# Editing an antibody Fv against YcgZ

The target was YcgZ, a two-component-system connector protein from Enterobacterales. The site was a largely helical surface in the C-terminal half of the sequence, including a short loop between helices.

Target sequence: MQQQRWTPGTNKALAPRFEMADMDIPTQQETLGQIVADILRAGQSVNRKAICARLLTKLDGVSSKEMEKHYHGLLALVLGRE

Starting antibody Fv: VH: QVQLQESGPGLVKPSETLSLTCTVSGFNGDVYGIHWVRQAPGKGLEWLGVILVEDFGKYNTPFTSRLTISVDTSKNQFSLKLSSVTAADTAVYYCARLMSIDGHHWGQGTLVTVSS VL: EIVLTQSPDFQSVTPKEKVTITCRASQSIGDYLHWYQQKPDQSPKLLIKHADEVLSGIPSRFSGSGSGTDFTLTINSLEAEDAATYYCQQFAQLQRTFGQGTKLEIK

In silico complex, binder last:
Amino acid sequence: MQQQRWTPGTNKALAPRFEMADMDIPTQQETLGQIVADILRAGQSVNRKAICARLLTKLDGVSSKEMEKHYHGLLALVLGRE
Amino acid sequence: QVQLQESGPGLVKPSETLSLTCTVSGFNGDVYGIHWVRQAPGKGLEWLGVILVEDFGKYNTPFTSRLTISVDTSKNQFSLKLSSVTAADTAVYYCARLMSIDGHHWGQGTLVTVSS
Amino acid sequence: EIVLTQSPDFQSVTPKEKVTITCRASQSIGDYLHWYQQKPDQSPKLLIKHADEVLSGIPSRFSGSGSGTDFTLTINSLEAEDAATYYCQQFAQLQRTFGQGTKLEIK
Repeated sequence: MQQQRWTPGTNKALAPRFEMADMDIPTQQETLGQIVADILRAGQSVNRKAICARLLTKLDGVSSKEMEKHYHGLLALVLGRE
Repeated sequence: QVQLQESGPGLVKPSETLSLTCTVSGFNGDVYGIHWVRQAPGKGLEWLGVILVEDFGKYNTPFTSRLTISVDTSKNQFSLKLSSVTAADTAVYYCARLMSIDGHHWGQGTLVTVSS
Repeated sequence: EIVLTQSPDFQSVTPKEKVTITCRASQSIGDYLHWYQQKPDQSPKLLIKHADEVLSGIPSRFSGSGSGTDFTLTINSLEAEDAATYYCQQFAQLQRTFGQGTKLEIK
């Protein structure tokens, strides 16, 4: 049973960023939900400033044009600039 | 071709307010998230702050009492004001947009000298 | 505040040799780290984003690695044009910080 081998450093389940690069772009709700979950796990308050800070981090390091457009859309939503 | 350009007086007297403008051109649509960074002569890069919209941004902690960063989104113009300057504030000041897959866009920088 | 400490502060290097620059963060920043190159009288230029993503147009001799607190920029075969100051910068927090810089000179 040797059709495929897991290689170290390519675990999609442990690297959500890699999952997004290899799959369809998430919905706004899915990304926003993940951001809120991440803020809560960090023990921080959920508010517009915290969400925007996370979106700025994602935009700063973005790896695809599709994801860049997605994060800009979310940023506009959170800032009320749609 | 996206361009950022810093402008303002090159000489400021101690205790006065340093005031700079960053003008963004070549963008199609609204510009968000302009950062300000400075570099004293012979020294490293120092992040000053970021502004997203008129009432939302972040300043580097040591500067919170002296620094104001603002935006006029109708003109894609961003402003930096630093009050009560001393010789330690002599630096090249940059504005930058750090939000693109194609890399980051930096202005050319403008030297501001604080001297009597 | 997240403090980034680079090593070395300065290095004089023979062309064609391998150069390694390190950046250590005072707390975990995941892989939220950039590397910039700055030549005299120029704005900083982004080389490597997100710890290991080399930007388009950057020579293949440049690479980045690391996560958590320890990061490395590697130049596999130094060219004369690589003489510059290199900065790491974290973007894990809204309040960004830079390392103090590493100046490379060519022997």

Residues are numbered sequentially along each chain, without an antibody numbering scheme. At the start, heavy-chain CDR-H2 covered target Cys52, Leu56 and Leu79, while CDR-H3 and the light chain met around target Asp60 and the nearby loop. All structures and binding changes described here were computed, not measured.

## Step 1. Light-chain Leu94Val

Against the starting design, light-chain Leu94Val was predicted to leave binding about the same. In CDR-L3, both leucine and the shorter valine rested against target Ala53, suggesting that this small hydrophobic contact did not need the extra reach. Leucine was kept.

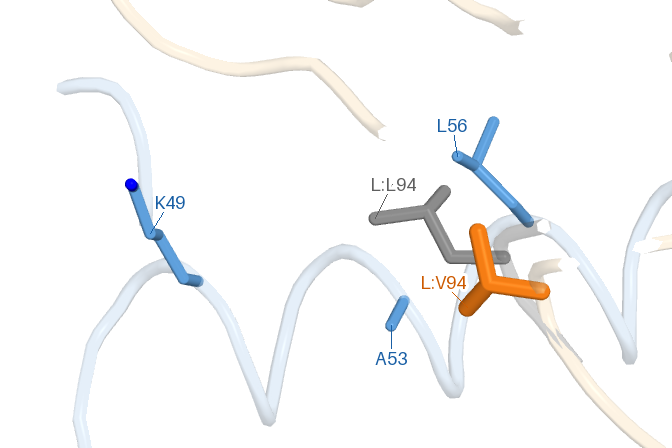
Light-chain Leu94Val, with the old side chain in gray, the new one in orange, and target Lys49, Ala53 and Leu56 in blue. Dashes in these pictures mark polar contacts in a single prediction; only those that persist from model to model count as bonds in the text.

## Step 2. Heavy-chain Val53Tyr

With heavy-chain Val53Tyr applied, predicted binding was maintained. Tyrosine met target Leu79 from CDR-H2, as valine had, so the larger ring found room but no new partner. The edit was not carried forward.

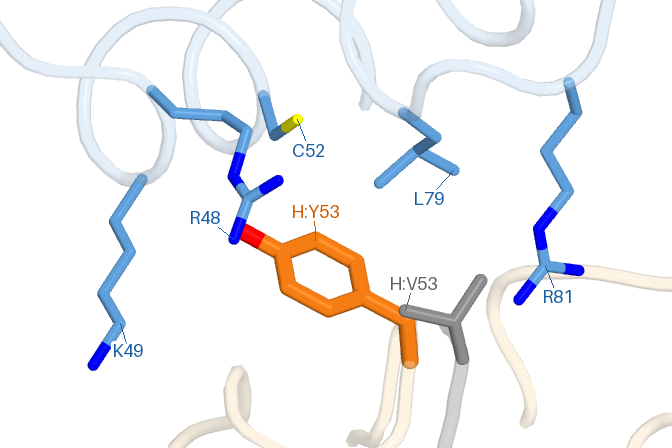
Heavy-chain Val53Tyr with target Arg48, Lys49, Cys52, Leu79 and Arg81.

## Step 3. Heavy-chain Ile101Pro

The computed effect of heavy-chain Ile101Pro on binding was strongly favorable. In CDR-H3, isoleucine had lain against target Ser63, Ser64 and Lys65, with a backbone hydrogen bond to target Glu68. Proline, which has no amide hydrogen, gave up that bond but extended the packing to target Val62 and Glu68.

Elsewhere, heavy-chain Phe27 and Tyr32 reached target His72, and the same tyrosine met target Ala76, while heavy-chain Met99 left target Leu56 and His72. Proline restricts the backbone and may have held CDR-H3 in a shape that suited the target loop. This became the best design so far.

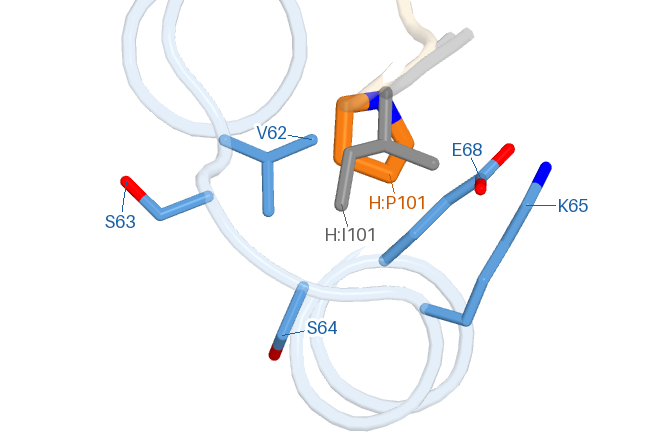
Heavy-chain Ile101Pro with target Val62, Ser63, Ser64, Lys65 and Glu68.

## Step 4. Heavy-chain Met99Gly

What heavy-chain Met99Gly did to modelled binding was leave it much as it was. The CDR-H3 methionine had leaned on target Leu59, which glycine only grazed. A salt bridge appeared between heavy-chain Asp30 and target Arg81, so the lost packing may have been either minor or offset. Methionine stayed.

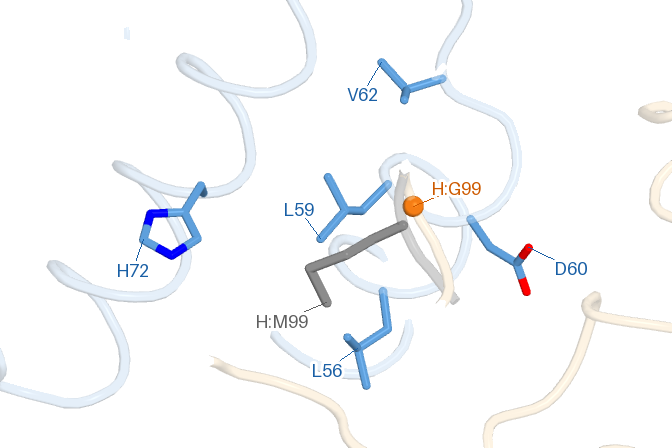
Heavy-chain Met99Gly with target Leu56, Leu59, Asp60, Val62 and His72.

## Step 5. Heavy-chain Lys58Phe

In summary, heavy-chain Lys58Phe was a predicted improvement. The CDR-H2 lysine had scarcely reached target Lys49, whereas phenylalanine packed against it. Heavy-chain Val50 also met target Leu56, although heavy-chain Phe56 lost target Lys49 and Cys52. Removing a positive charge beside the target lysine may have mattered more than adding a ring. The edit joined Ile101Pro in the best design so far.

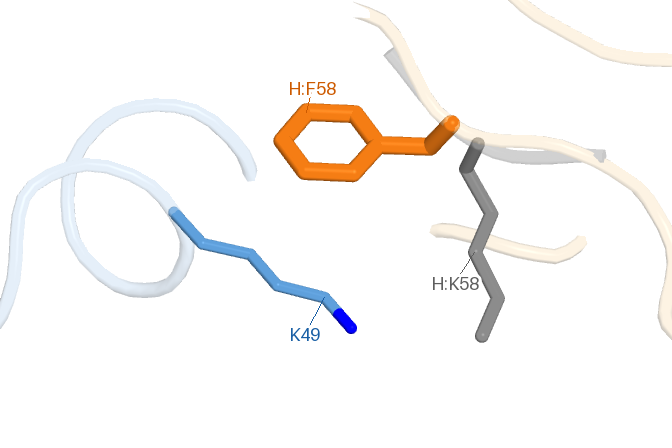
Heavy-chain Lys58Phe with target Lys49.

## Step 6. Heavy-chain Leu98Gly

Against the best design so far, heavy-chain Leu98Gly was predicted to give a far poorer binder. Leucine had only brushed target Leu59 and Asp60, and glycine made no lasting contact, so direct contacts hardly explained the size of the loss.

Packing also disappeared between heavy-chain Phe27, Tyr32 and Val50 and target His72, Arg81 and Leu56, respectively. Leucine may have braced CDR-H3 and its neighbors in a way that flexible glycine could not. The edit was discarded.

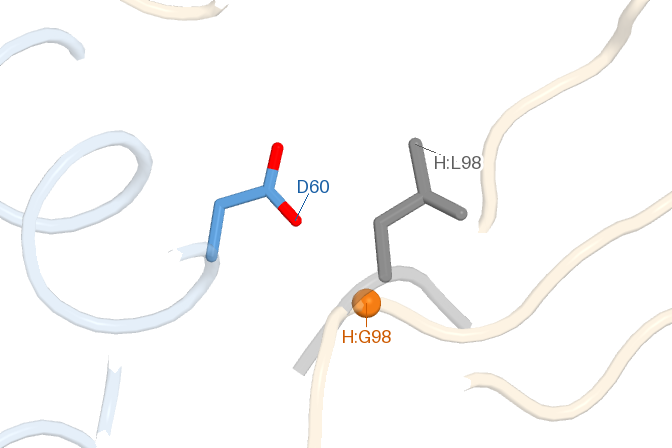
Heavy-chain Leu98Gly with target Asp60.

## Step 7. Light-chain Tyr32Ile

With light-chain Tyr32Ile applied, binding was expected to hold steady. The CDR-L1 tyrosine had covered target Thr57, which isoleucine hardly reached. No other contacts changed, suggesting that the ring contributed little. Tyrosine was retained.

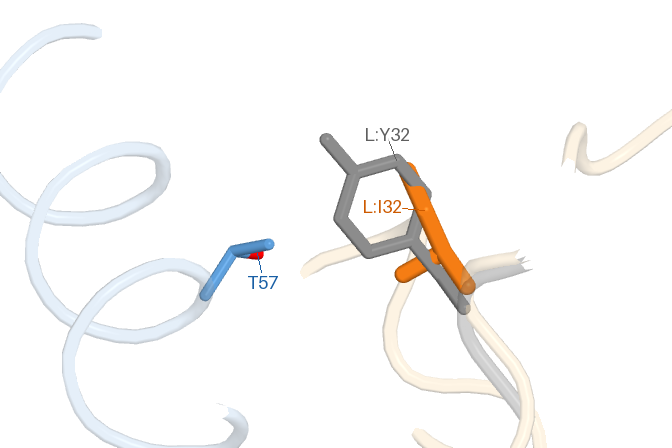
Light-chain Tyr32Ile with target Thr57.

## Step 8. Light-chain Phe91Arg

The predicted effect of light-chain Phe91Arg on binding was severely detrimental. In CDR-L3, phenylalanine had lain across target Thr57, Asp60 and Gly61, its backbone hydrogen-bonded to the threonine. Arginine formed a salt bridge with target Asp60 and bonded to the backbone of target Thr57, but no longer packed against that threonine or target Gly61.

Light-chain His34 also lost its packing against target Asp60. An extra charge beside an already paired aspartate apparently could not replace a flat ring against the helix. Phenylalanine stayed.

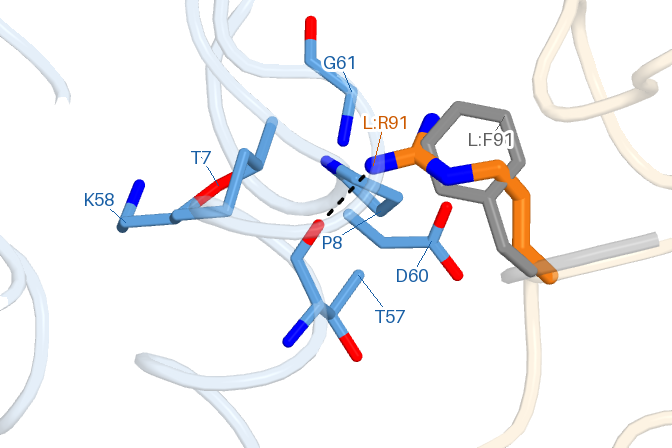
Light-chain Phe91Arg, with the old binder superimposed on the new pose, shown with target residues including Thr57, Lys58, Asp60 and Gly61.

## Step 9. Light-chain Lys49Arg

Light-chain Lys49Arg left computed binding essentially as it was. This framework lysine had hydrogen-bonded to the backbone of target Val62, while arginine instead lay along target Gly61, Val62 and Ser63. With the charge preserved, the trade seemed even, and the edit was not adopted.

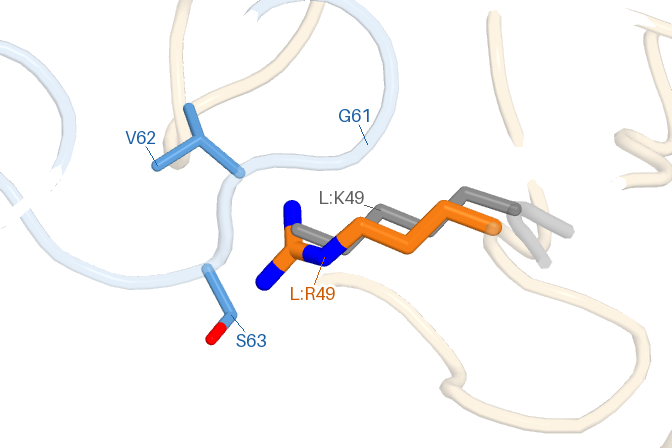
Light-chain Lys49Arg with target Gly61, Val62 and Ser63.

## Step 10. Heavy-chain Val53Pro

Heavy-chain Val53Pro amounted to a predicted setback. Valine by now touched both target Leu79 and Arg81, and proline kept only the arginine. The backbone hydrogen bond from light-chain Phe91 to target Thr57 was also lost.

Gains elsewhere, including a salt bridge from heavy-chain Asp30 to target Arg81, did not compensate. Since the tolerated tyrosine had kept target Leu79, losing this hydrophobic contact was a plausible cause, perhaps along with strain in CDR-H2. Valine was kept.

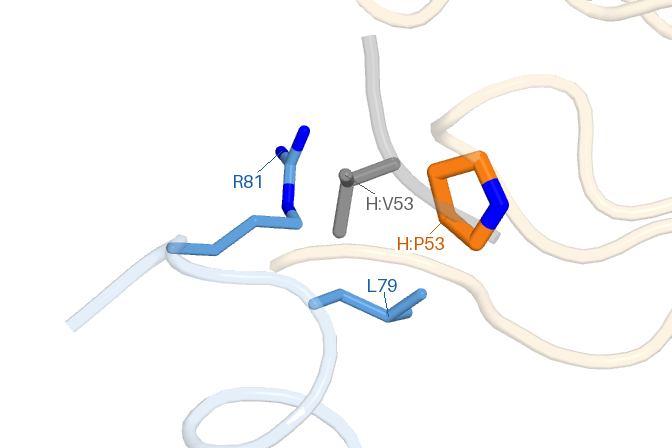
Heavy-chain Val53Pro with target Leu79 and Arg81.

## Step 11. Light-chain His50Gln

Against the best design so far, light-chain His50Gln was predicted to give a comparable binder. The CDR-L2 histidine had rested on target Gly61, which glutamine only skimmed. Light-chain Lys49 picked up packing on that glycine, perhaps compensating, while heavy-chain Asp102 lost a salt bridge to target Lys65. Histidine remained.

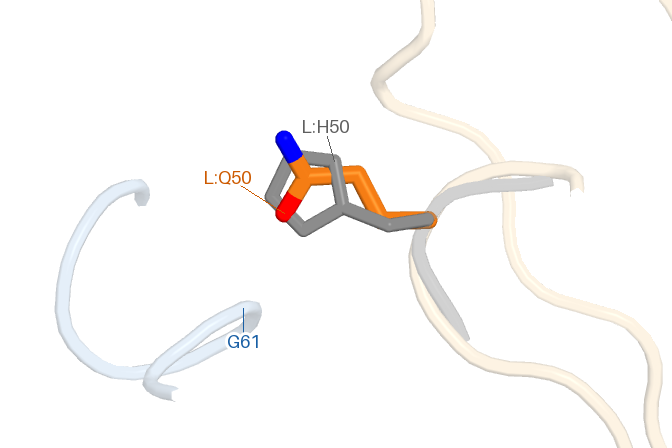
Light-chain His50Gln with target Gly61.

## Step 12. Light-chain His50Asp

With light-chain His50Asp applied, modelled binding was maintained. Aspartate likewise gave up most of the contact with target Gly61. Light-chain Lys49 gained hydrogen bonds to that glycine's backbone and to target Ser63, and light-chain Arg96 bonded to the backbone of target Leu56. The histidine ring thus seemed replaceable, but the edit was not carried forward.

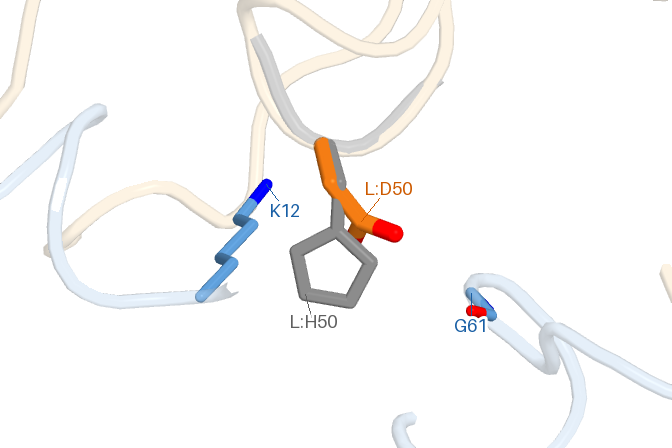
Light-chain His50Asp, with the old binder superimposed on the new pose, shown with target Lys12 and Gly61.

## Step 13. Heavy-chain Glu54Asp

The computed effect of heavy-chain Glu54Asp on binding was neutral. The CDR-H2 glutamate had made only glancing contact with target Arg81, whereas aspartate formed a salt bridge. Such pairs often yield little because both charges must shed water, which may have applied here. Glutamate was retained.

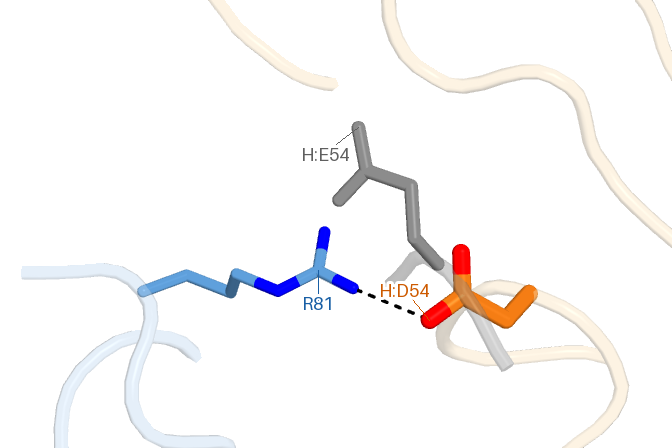
Heavy-chain Glu54Asp with target Arg81.

## Step 14. Light-chain Phe91Val

What light-chain Phe91Val did to predicted binding was weaken it greatly. Valine preserved the packing and backbone hydrogen bond with target Thr57 but fell short of target Asp60 and Gly61. Heavy-chain Phe27 also lost target His72, and heavy-chain Tyr32 lost target Ala76 and Leu79.

Taken with the arginine result, this suggested that the position needed a broad nonpolar face reaching as far as target Gly61. The edit was discarded.

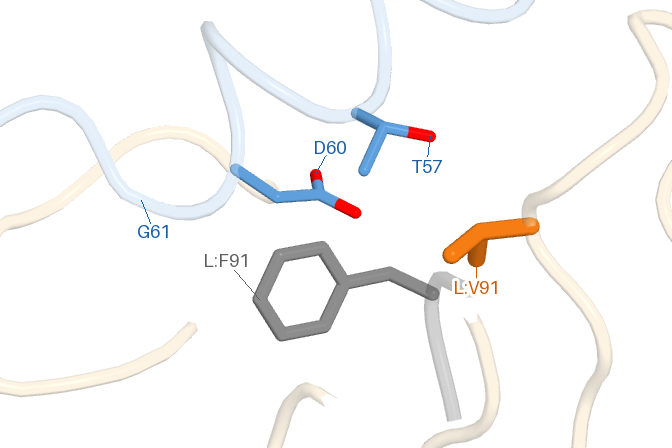
Light-chain Phe91Val with target Thr57, Asp60 and Gly61.

## Step 15. Light-chain Arg96Ala

In summary, light-chain Arg96Ala was a large predicted setback. The CDR-L3 arginine had formed a salt bridge with target Asp60, and alanine had no stable contact with the target. New CDR-H2 packing on target Lys49, Cys52 and Ala53 did not make up the loss. The aspartate was probably left enclosed by the antibody without its counter-charge. Arginine stayed.

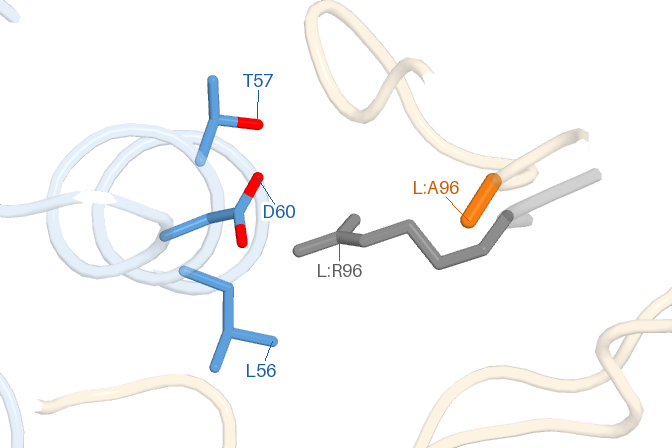
Light-chain Arg96Ala with target Leu56, Thr57 and Asp60.

## Step 16. Heavy-chain Phe58Gln

Against the best design so far, heavy-chain Phe58Gln was predicted to leave binding about unchanged. Glutamine kept the packing against target Lys49 and added a hydrogen bond to it. Heavy-chain Phe56 regained target Lys49 and Cys52, while heavy-chain Val50 lost target Leu56. That an amide served as well as a ring supported the inference that the original lysine's charge was unfavorable. Phenylalanine was kept.

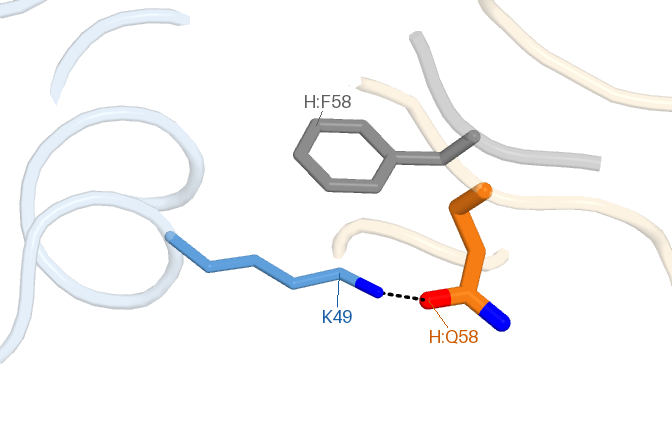
Heavy-chain Phe58Gln with target Lys49.

## Step 17. Light-chain His34Asn

With light-chain His34Asn applied, binding was expected to stay about level. In CDR-L1, asparagine lost histidine's packing against target Asp60 but preserved the hydrogen bond. That bond may have sufficed, helped by new ones from light-chain His50 and Arg96 to the target backbone. The edit was not adopted.

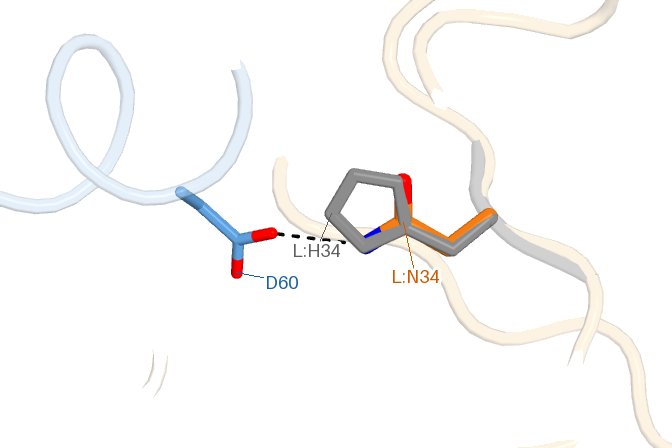
Light-chain His34Asn, with the old binder superimposed on the new pose, shown with target Asp60.

## The final design

The best design overall carried heavy-chain Lys58Phe/Ile101Pro and the original light chain. It was predicted to bind far better than the start, and its interface was modelled with confidence.

Final sequence: VH: QVQLQESGPGLVKPSETLSLTCTVSGFNGDVYGIHWVRQAPGKGLEWLGVILVEDFGFYNTPFTSRLTISVDTSKNQFSLKLSSVTAADTAVYYCARLMSPDGHHWGQGTLVTVSS VL: EIVLTQSPDFQSVTPKEKVTITCRASQSIGDYLHWYQQKPDQSPKLLIKHADEVLSGIPSRFSGSGSGTDFTLTINSLEAEDAATYYCQQFAQLQRTFGQGTKLEIK

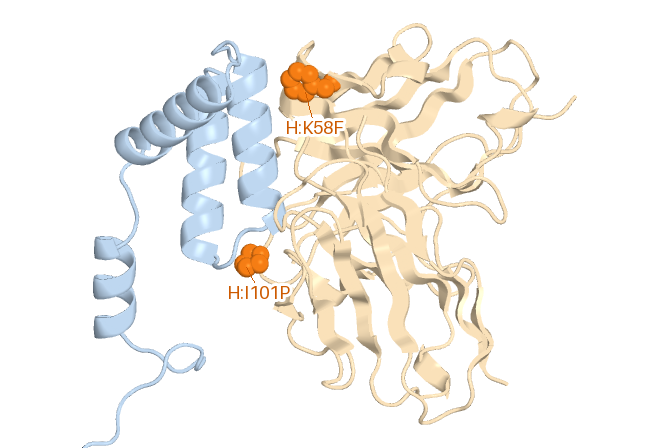
The whole final complex, with the target in pale blue, the binder in pale orange, and the heavy-chain Lys58Phe/Ile101Pro side chains as orange spheres.

## What YcgZ wants from a binder

The predictions favored an interface built around target Asp60, with a positive partner at light-chain Arg96, a broad aromatic face at light-chain Phe91, and hydrogen bonds from light-chain His34 and heavy-chain His104. In CDR-H3, they favored proline at heavy-chain 101 against the target loop and leucine at heavy-chain 98, probably as a support. In CDR-H2, they favored an uncharged side chain at heavy-chain 58 beside target Lys49, either phenylalanine or glutamine, and a residue at heavy-chain 53 able to cover target Leu79.

The choices to avoid, by these predictions, were proline at heavy-chain 53, lysine at heavy-chain 58, glycine at heavy-chain 98, a small or positive side chain at light-chain 91, and removal of the arginine at light-chain 96. Added salt bridges did not by themselves improve computed binding, which appeared to depend more on fitting the target loop closely and keeping target Asp60 both paired and covered.